A site built mostly from loops poses an awkward chemical problem. On this HIT domain-containing protein from Micrococcaceae, prolines and aromatic rings lie among histidines, basic side chains and exposed backbone, so a binder has to cover nonpolar surface without stranding the polar groups beside it. Structures and effects on binding here were all computed, from a structure prediction model's assessment of each interface, and none was measured.

Target sequence: MEFAHHAPDGYRCPFCDLARGDFSNPRNLCRPGDVVYSDDLVLAFIASHGFEPNPGHVLITPREHVELLYELPDDVAARIMTMTRDIAIAIKRAWAPDGVSTRQHNEPAGSQHVWHYHQHVLPRWHDDGFYFTPKRPIVDPAIRARKADELRSFLPTV

Starting design, a three-helix minibinder: MSREERREELRQQIRALMERYEDTSDVAEVFQLISQLEQAIAELRQFGGDDSELIQEYYELMGW

Here is the predicted structure of the unmutated complex.
Amino acid sequence: MEFAHHAPDGYRCPFCDLARGDFSNPRNLCRPGDVVYSDDLVLAFIASHGFEPNPGHVLITPREHVELLYELPDDVAARIMTMTRDIAIAIKRAWAPDGVSTRQHNEPAGSQHVWHYHQHVLPRWHDDGFYFTPKRPIVDPAIRARKADELRSFLPTV
Amino acid sequence: MSREERREELRQQIRALMERYEDTSDVAEVFQLISQLEQAIAELRQFGGDDSELIQEYYELMGW
Repeated sequence: MEFAHHAPDGYRCPFCDLARGDFSNPRNLCRPGDVVYSDDLVLAFIASHGFEPNPGHVLITPREHVELLYELPDDVAARIMTMTRDIAIAIKRAWAPDGVSTRQHNEPAGSQHVWHYHQHVLPRWHDDGFYFTPKRPIVDPAIRARKADELRSFLPTV
Repeated sequence: MSREERREELRQQIRALMERYEDTSDVAEVFQLISQLEQAIAELRQFGGDDSELIQEYYELMGW
């Protein structure tokens, strides 16, 4: 079964560029300081957009360009889930949220806006208004770099 | 209205809605603006033209 792809011809994927260290595209909001973990299969980094009141959460992506959940190779899918667990634990230790949410979006109707699979891992607090706060402002790169530093101390060293 | 006139009308509508989205702090209005933007973006995609830059601006505004 083939699945519809939505990336336009010539799409400059911001997550592929981040994975290869290419910062030549001025439209890409990702910065090297965002990265919290990297291996051969996955990349984890602080998202460029936050949600009020917490401007920081983590995205986990396959390093290879895979647009949709339906197309993840088994080993990558498994690695994304174990990385999700490790990131959630690091978030608990570094920031002491009341809880953690995960989410992932596919296709325009599923609210996908970057055509590269990414798993969100979000710290949550009681009454944080997550479901009533639709705006996702861009977070200052310096703030994202500090958040990444805080998480790295709670993740396995390679 | 010509096809090209409708396409330009949609571009102007999308830009105006994005500007209002940035300016408002009213939660109910933000949800309504997102709905209107998704509808306008969907219609613009039907023209098949080279509007990928404007559509990408919208996605960058909404976030990942």

Each round altered the template, meaning the best design so far, and was judged against it. Substituted residues always belong to the binder.

Round 1 made V30Y in the second helix, where the valine rested against the target's P134 and K135. The predicted loss was large, and the variant could not be placed reliably on the target. The space that held a valine probably could not take a long aromatic side chain.

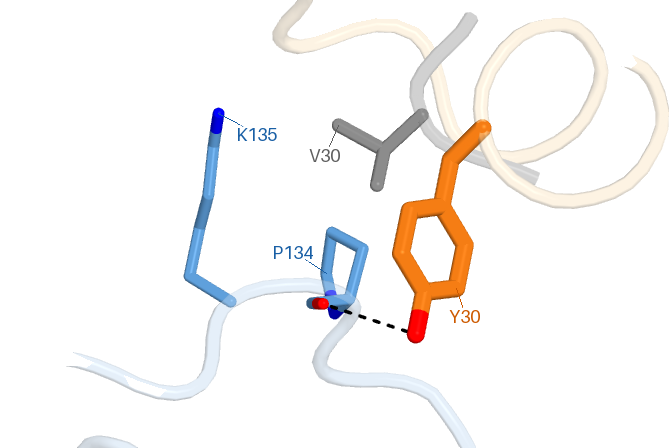
V30Y beside target P134 and K135, with the old side chain gray, the new one orange and target residues blue. Here and below, any dashes link polar atoms that lie close in one sampled model; the discussion ignores those that don't recur across predictions.

Round 2 tried E57V, replacing a third-helix glutamate that only grazed the target's R27. It came out behind in the prediction, with an uncertain binding mode. So faint a contact explains little, though losing a negative charge near arginine, or valine's poor fit to a helix, may have mattered.

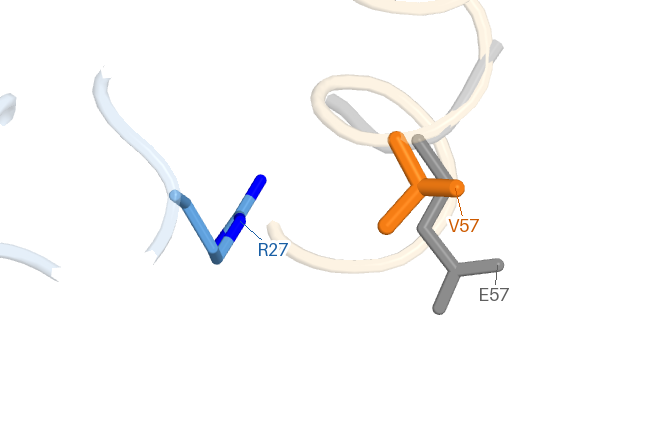
E57V with target R27.

In round 3, Y21E removed a first-helix tyrosine that lay against the target's K135 and hydrogen-bonded to it through its backbone. The variant was expected to be a much weaker binder, and no dependable complex emerged. Glutamate might have paired with lysine, but apparently could not replace the ring's packing.

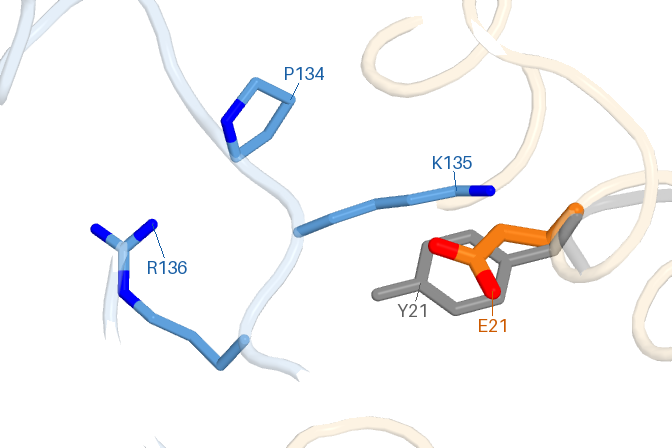
Y21E, laid onto the earlier design's pose, with target P134, K135 and R136.

Round 4 shortened the next residue with E22D. The glutamate's backbone had also hydrogen-bonded to the target's K135. The prediction was essentially unchanged, and the template stayed. Aspartate only brushed K135, suggesting that this bond was dispensable or that the retained charge compensated.

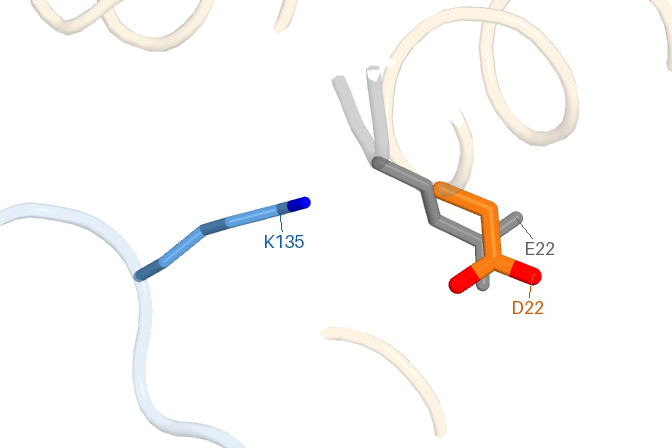
E22D with target K135.

Round 5 introduced E60S in the third helix. This glutamate lay along the target's R27 and formed a salt bridge with it, while its backbone bonded to the target's H49. A large predicted loss followed, with no trustworthy placement. Serine has neither the charge nor the reach to engage arginine that way, which was the likely cause.

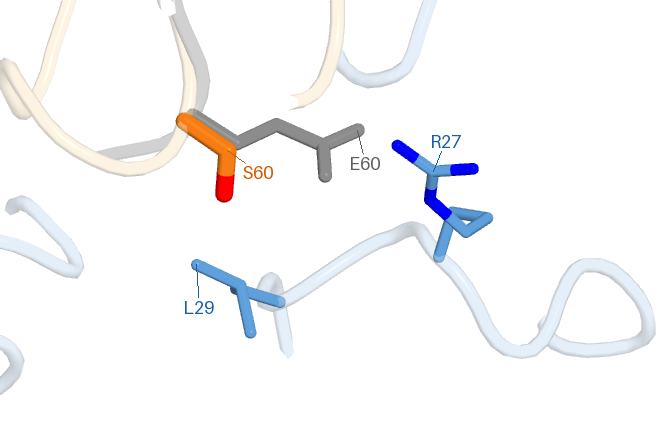
E60S, laid onto the earlier design's pose, with target R27 and L29.

Round 6 combined T24D/E53A/Y59F. On the target, T24 had a backbone hydrogen bond to K135, E53 a salt bridge to R27, and Y59 contact with H113 and W115. Together they were expected to reduce affinity sharply, and the arrangement of the chains became uncertain. With separate parts of the interface altered at once, no single substitution could be blamed.

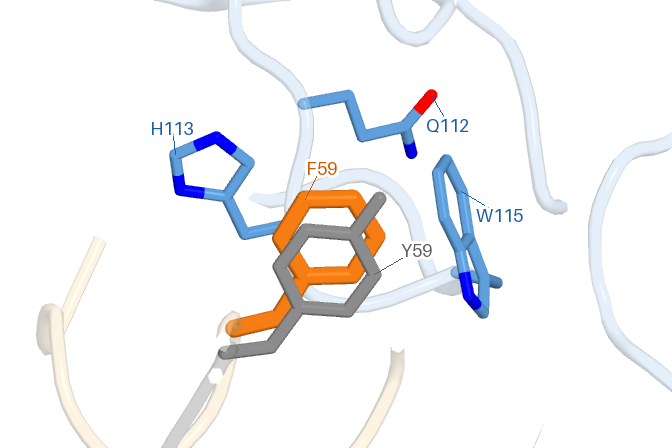
Y59F with target Q112, H113 and W115.

Round 7 returned to the valine against the target's P134 and K135 with V30W. It fell far behind in the prediction and again yielded no reliable complex. Tryptophan and tyrosine having fared alike, this position appeared to have little room for bulk.

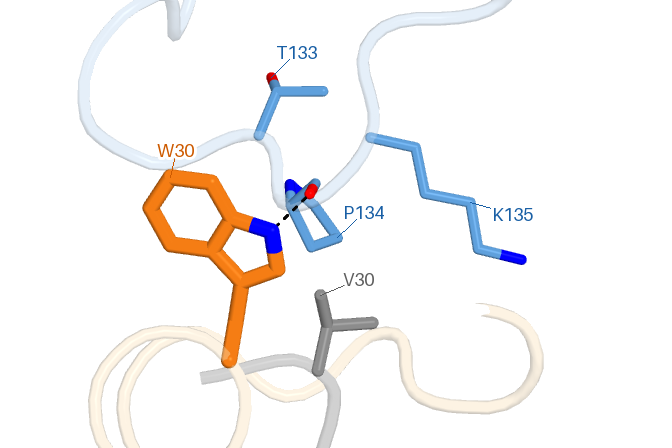
V30W with target T133, P134 and K135.

Round 8 made E38D, at a second-helix glutamate in marginal contact with the target's H113. Predicted binding held level, and the substitution was not kept. Aspartate made no consistent contact, as might be expected of a shorter side chain at the fringe of the interface.

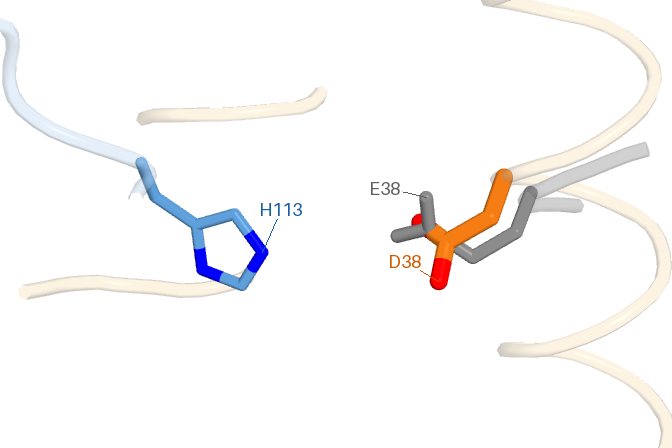
E38D with target H113.

In round 9, V27N replaced a second-helix valine that only skimmed the target's F132 and P134. It came out ahead in the prediction and became the template. The asparagine hydrogen-bonded to the backbone of F132 and settled against T133 and P134. Loops often leave backbone groups without partners, and a short amide probably satisfied one that valine could not.

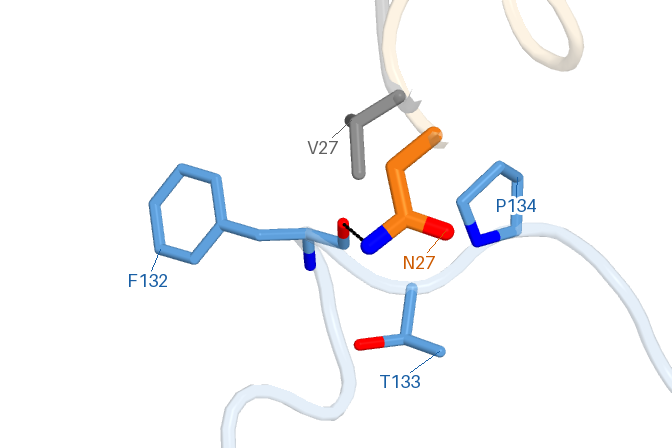
V27N with target F132, T133 and P134.

Round 10 tested Q56W in the third helix, where glutamine touched the target's P8 and Y11 and hydrogen-bonded to its W115. The result was a predicted loss. Tryptophan lay against the target's P14 and R27 instead, and the binder's S52 lost contact with P8. The large ring seemed to find new surface at the expense of the contacts around P8.

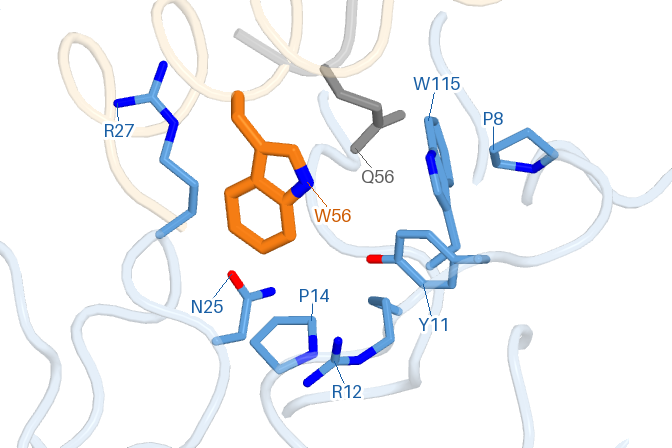
Q56W with target P8, Y11, R12, P14, N25, R27 and W115.

Round 11 made W64F at the binder's C-terminus. In this template the tryptophan was only loosely in touch with a pocket lined by the target's F15, A47, H49, L59, V114, H118 and H120. The prediction hardly moved, so the template was retained. Phenylalanine sat more closely against F15, L59 and V114, but nonpolar contact alone was apparently not enough.

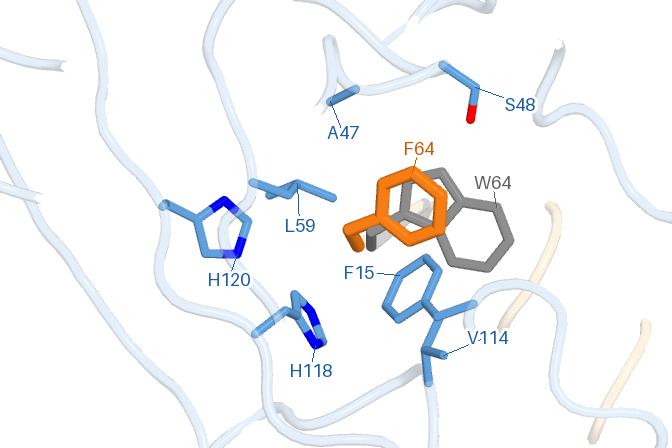
W64F with target F15, A47, S48, L59, V114, H118 and H120.

Round 12 replaced the same loosely seated tryptophan through W64Q. This was expected to enhance affinity and was carried forward. Glutamine fitted against the target's F15, S48 and L59 and hydrogen-bonded to both the side chain and backbone of S48, while its own backbone bonded to the target's H118. The gain came despite the binder's S52 losing contact with P8 and its E60 losing the bond to H49. The comparison with phenylalanine suggested that the pocket rewarded a polar tip on a slender side chain.

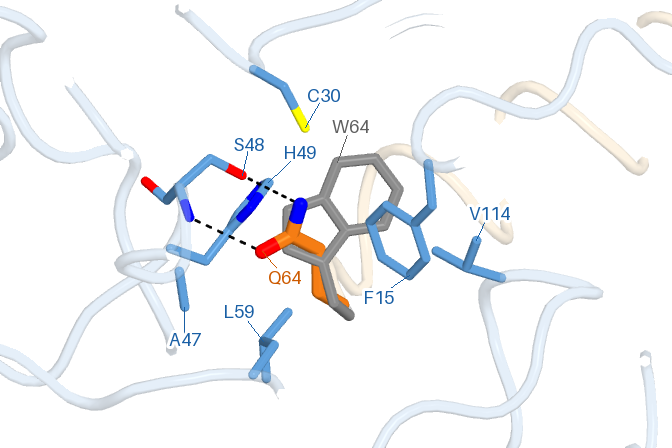
W64Q with target F15, C30, A47, S48, H49, L59 and V114.

Round 13 tried F31V, shrinking a second-helix ring that covered the target's F132 and P134. The variant was expected to be a weaker binder. Valine kept P134 but no longer reached F132. Elsewhere, the binder's R45 bonded to the backbone of the target's H6, and E60 regained contacts with the target's R27 and H49, yet these apparently did not offset the lost aromatic packing.

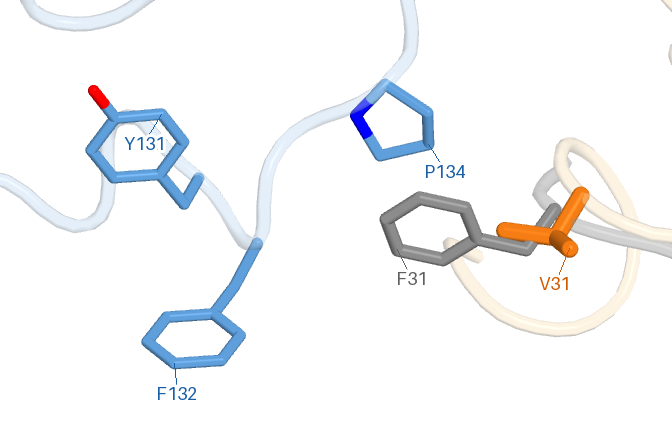
F31V with target Y131, F132 and P134.

In round 14, Y59D replaced the third-helix tyrosine lying against the target's H113 and W115. A predicted gain made this the new template. Aspartate stayed close to both residues and now hydrogen-bonded to them, while the binder's Y58 came against H113 and its S52 returned to P8. Histidine and tryptophan carry ring NH groups, and a compact carboxylate likely served them better than another ring had.

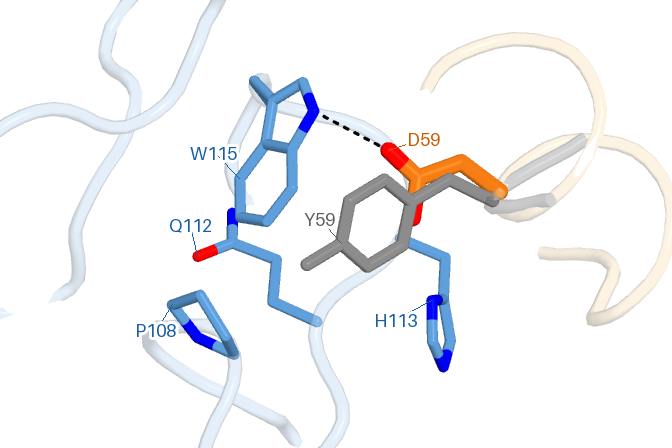
Y59D with target P108, Q112, H113 and W115.

Round 15 made T24W in the loop after the first helix, where threonine's backbone bonded to the target's K135. It came out behind in the prediction. That bond survived and the indole added no contact, so the contacts did not explain the loss, although bulk may have been awkward in this short loop.

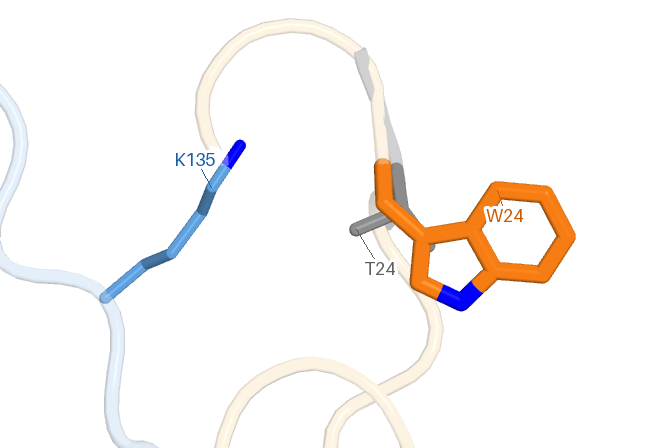
T24W with target K135.

Round 16 combined T24Y/D59T/Q64Y. On the target, T24 bonded to K135, D59 to H113 and W115, and Q64 to S48 within the pocket. The predicted loss was large, and the binder could not be positioned with confidence. Removing both the carboxylate and the amide plausibly dismantled their hydrogen bonds, but the share of each substitution remained unknown.

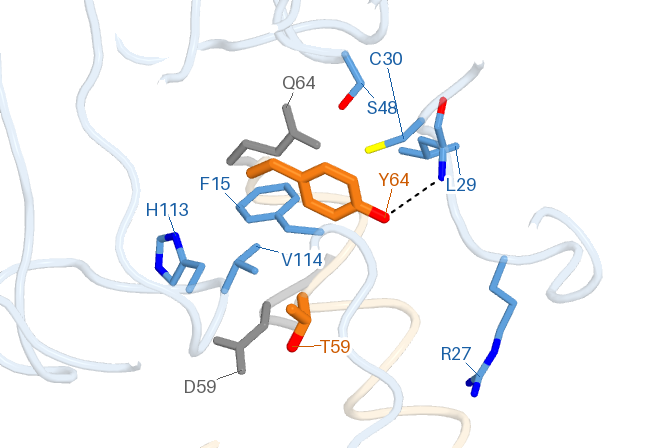
Q64Y and D59T with target F15, R27, L29, C30, S48, H113 and V114.

Round 17 reversed a charge with E53R, at a third-helix glutamate salt-bridged to the target's R27. Expected affinity stayed about the same, and the template stood. The arginine had no stable partner on the target. This bridge thus seemed expendable, unlike the interaction of the binder's E60 with the same residue.

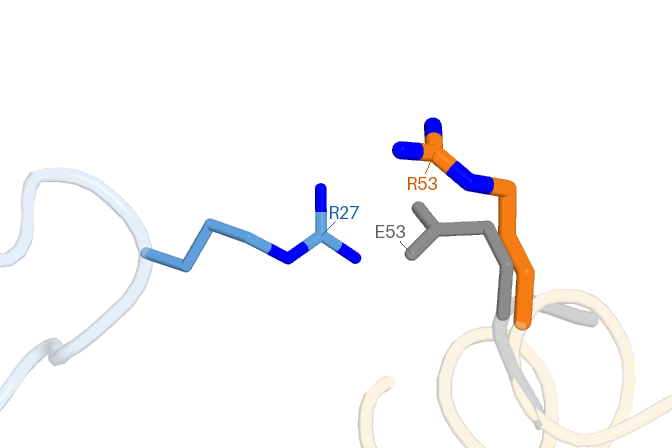
E53R with target R27.

Round 18 brought D23E/T24S/Q56I. D23 had no regular target contact, T24 had its backbone bond to the target's K135, and Q56 by now rested against the target's R27. The combination came out ahead in the prediction and was adopted. E23 just reached K135, S24 kept the backbone bond, and I56 lay against the target's P8. The binder's I55 also met P8, while S52 exchanged that contact for a hydrogen bond to the backbone of the target's D9. Better nonpolar cover of the proline was a plausible reason, but none of the substitutions was tested alone.

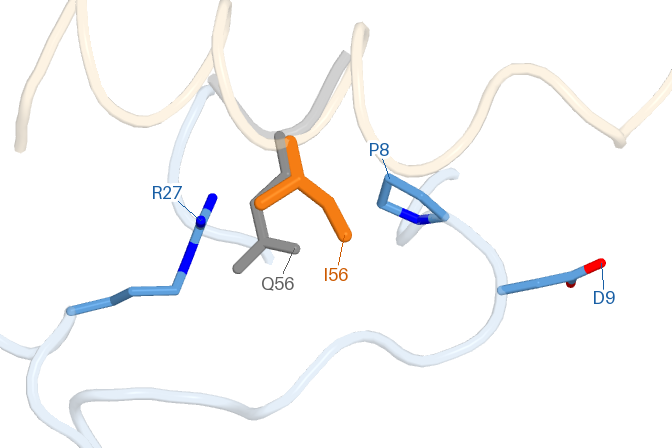
Q56I with target P8, D9 and R27.

That variant was the best overall. It carried D23E/T24S/V27N/Q56I/Y59D/W64Q, had a confidently modelled interface, and was expected to be a far stronger binder than the starting design.

Final design: MSREERREELRQQIRALMERYEESSDNAEVFQLISQLEQAIAELRQFGGDDSELIIEYDELMGQ

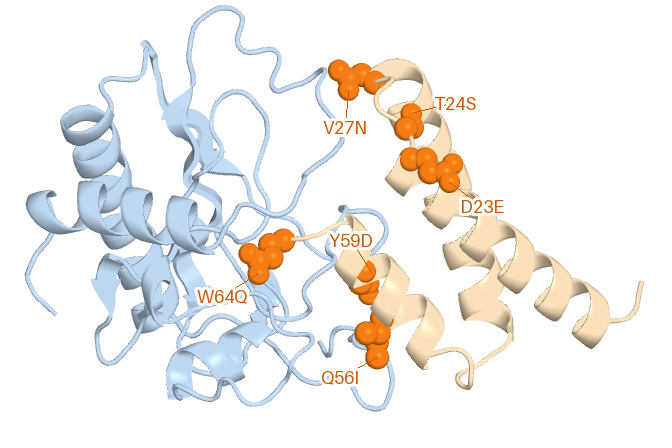
The whole final complex, with the target pale blue, the binder pale orange and side chains that differ from the start as orange spheres.

Along the target's loop from F132 to K135, the predictions favored close packing with a well-placed hydrogen bond. On the binder, that meant tyrosine at 21 against K135, a small nonpolar residue at 30, an aromatic ring at 31 spanning F132 and P134, and asparagine at 27 to meet the backbone. The best design also kept a small residue at 24. Large rings at 24 or 30, glutamate at 21 and valine at 31 all brought predicted losses.

Elsewhere, the predictions favored polar partners even beside the target's aromatic rings: aspartate at binder position 59 for H113 and W115, and glutamine at 64 for S48 in the pocket. The target's R27 called for glutamate at 60, and glutamate at 57 was preferable to valine. Isoleucines at 55 and 56 covered the target's P8 in the best design, though their separate value was untested, and tryptophan at 56 was a choice to avoid. Positions 22 and 38 tolerated a shorter acid, and 53 even a reversed charge. Overall, the predictions rewarded supplying the target's polar groups with partners while preserving the existing packing, and never rewarded added aromatic bulk.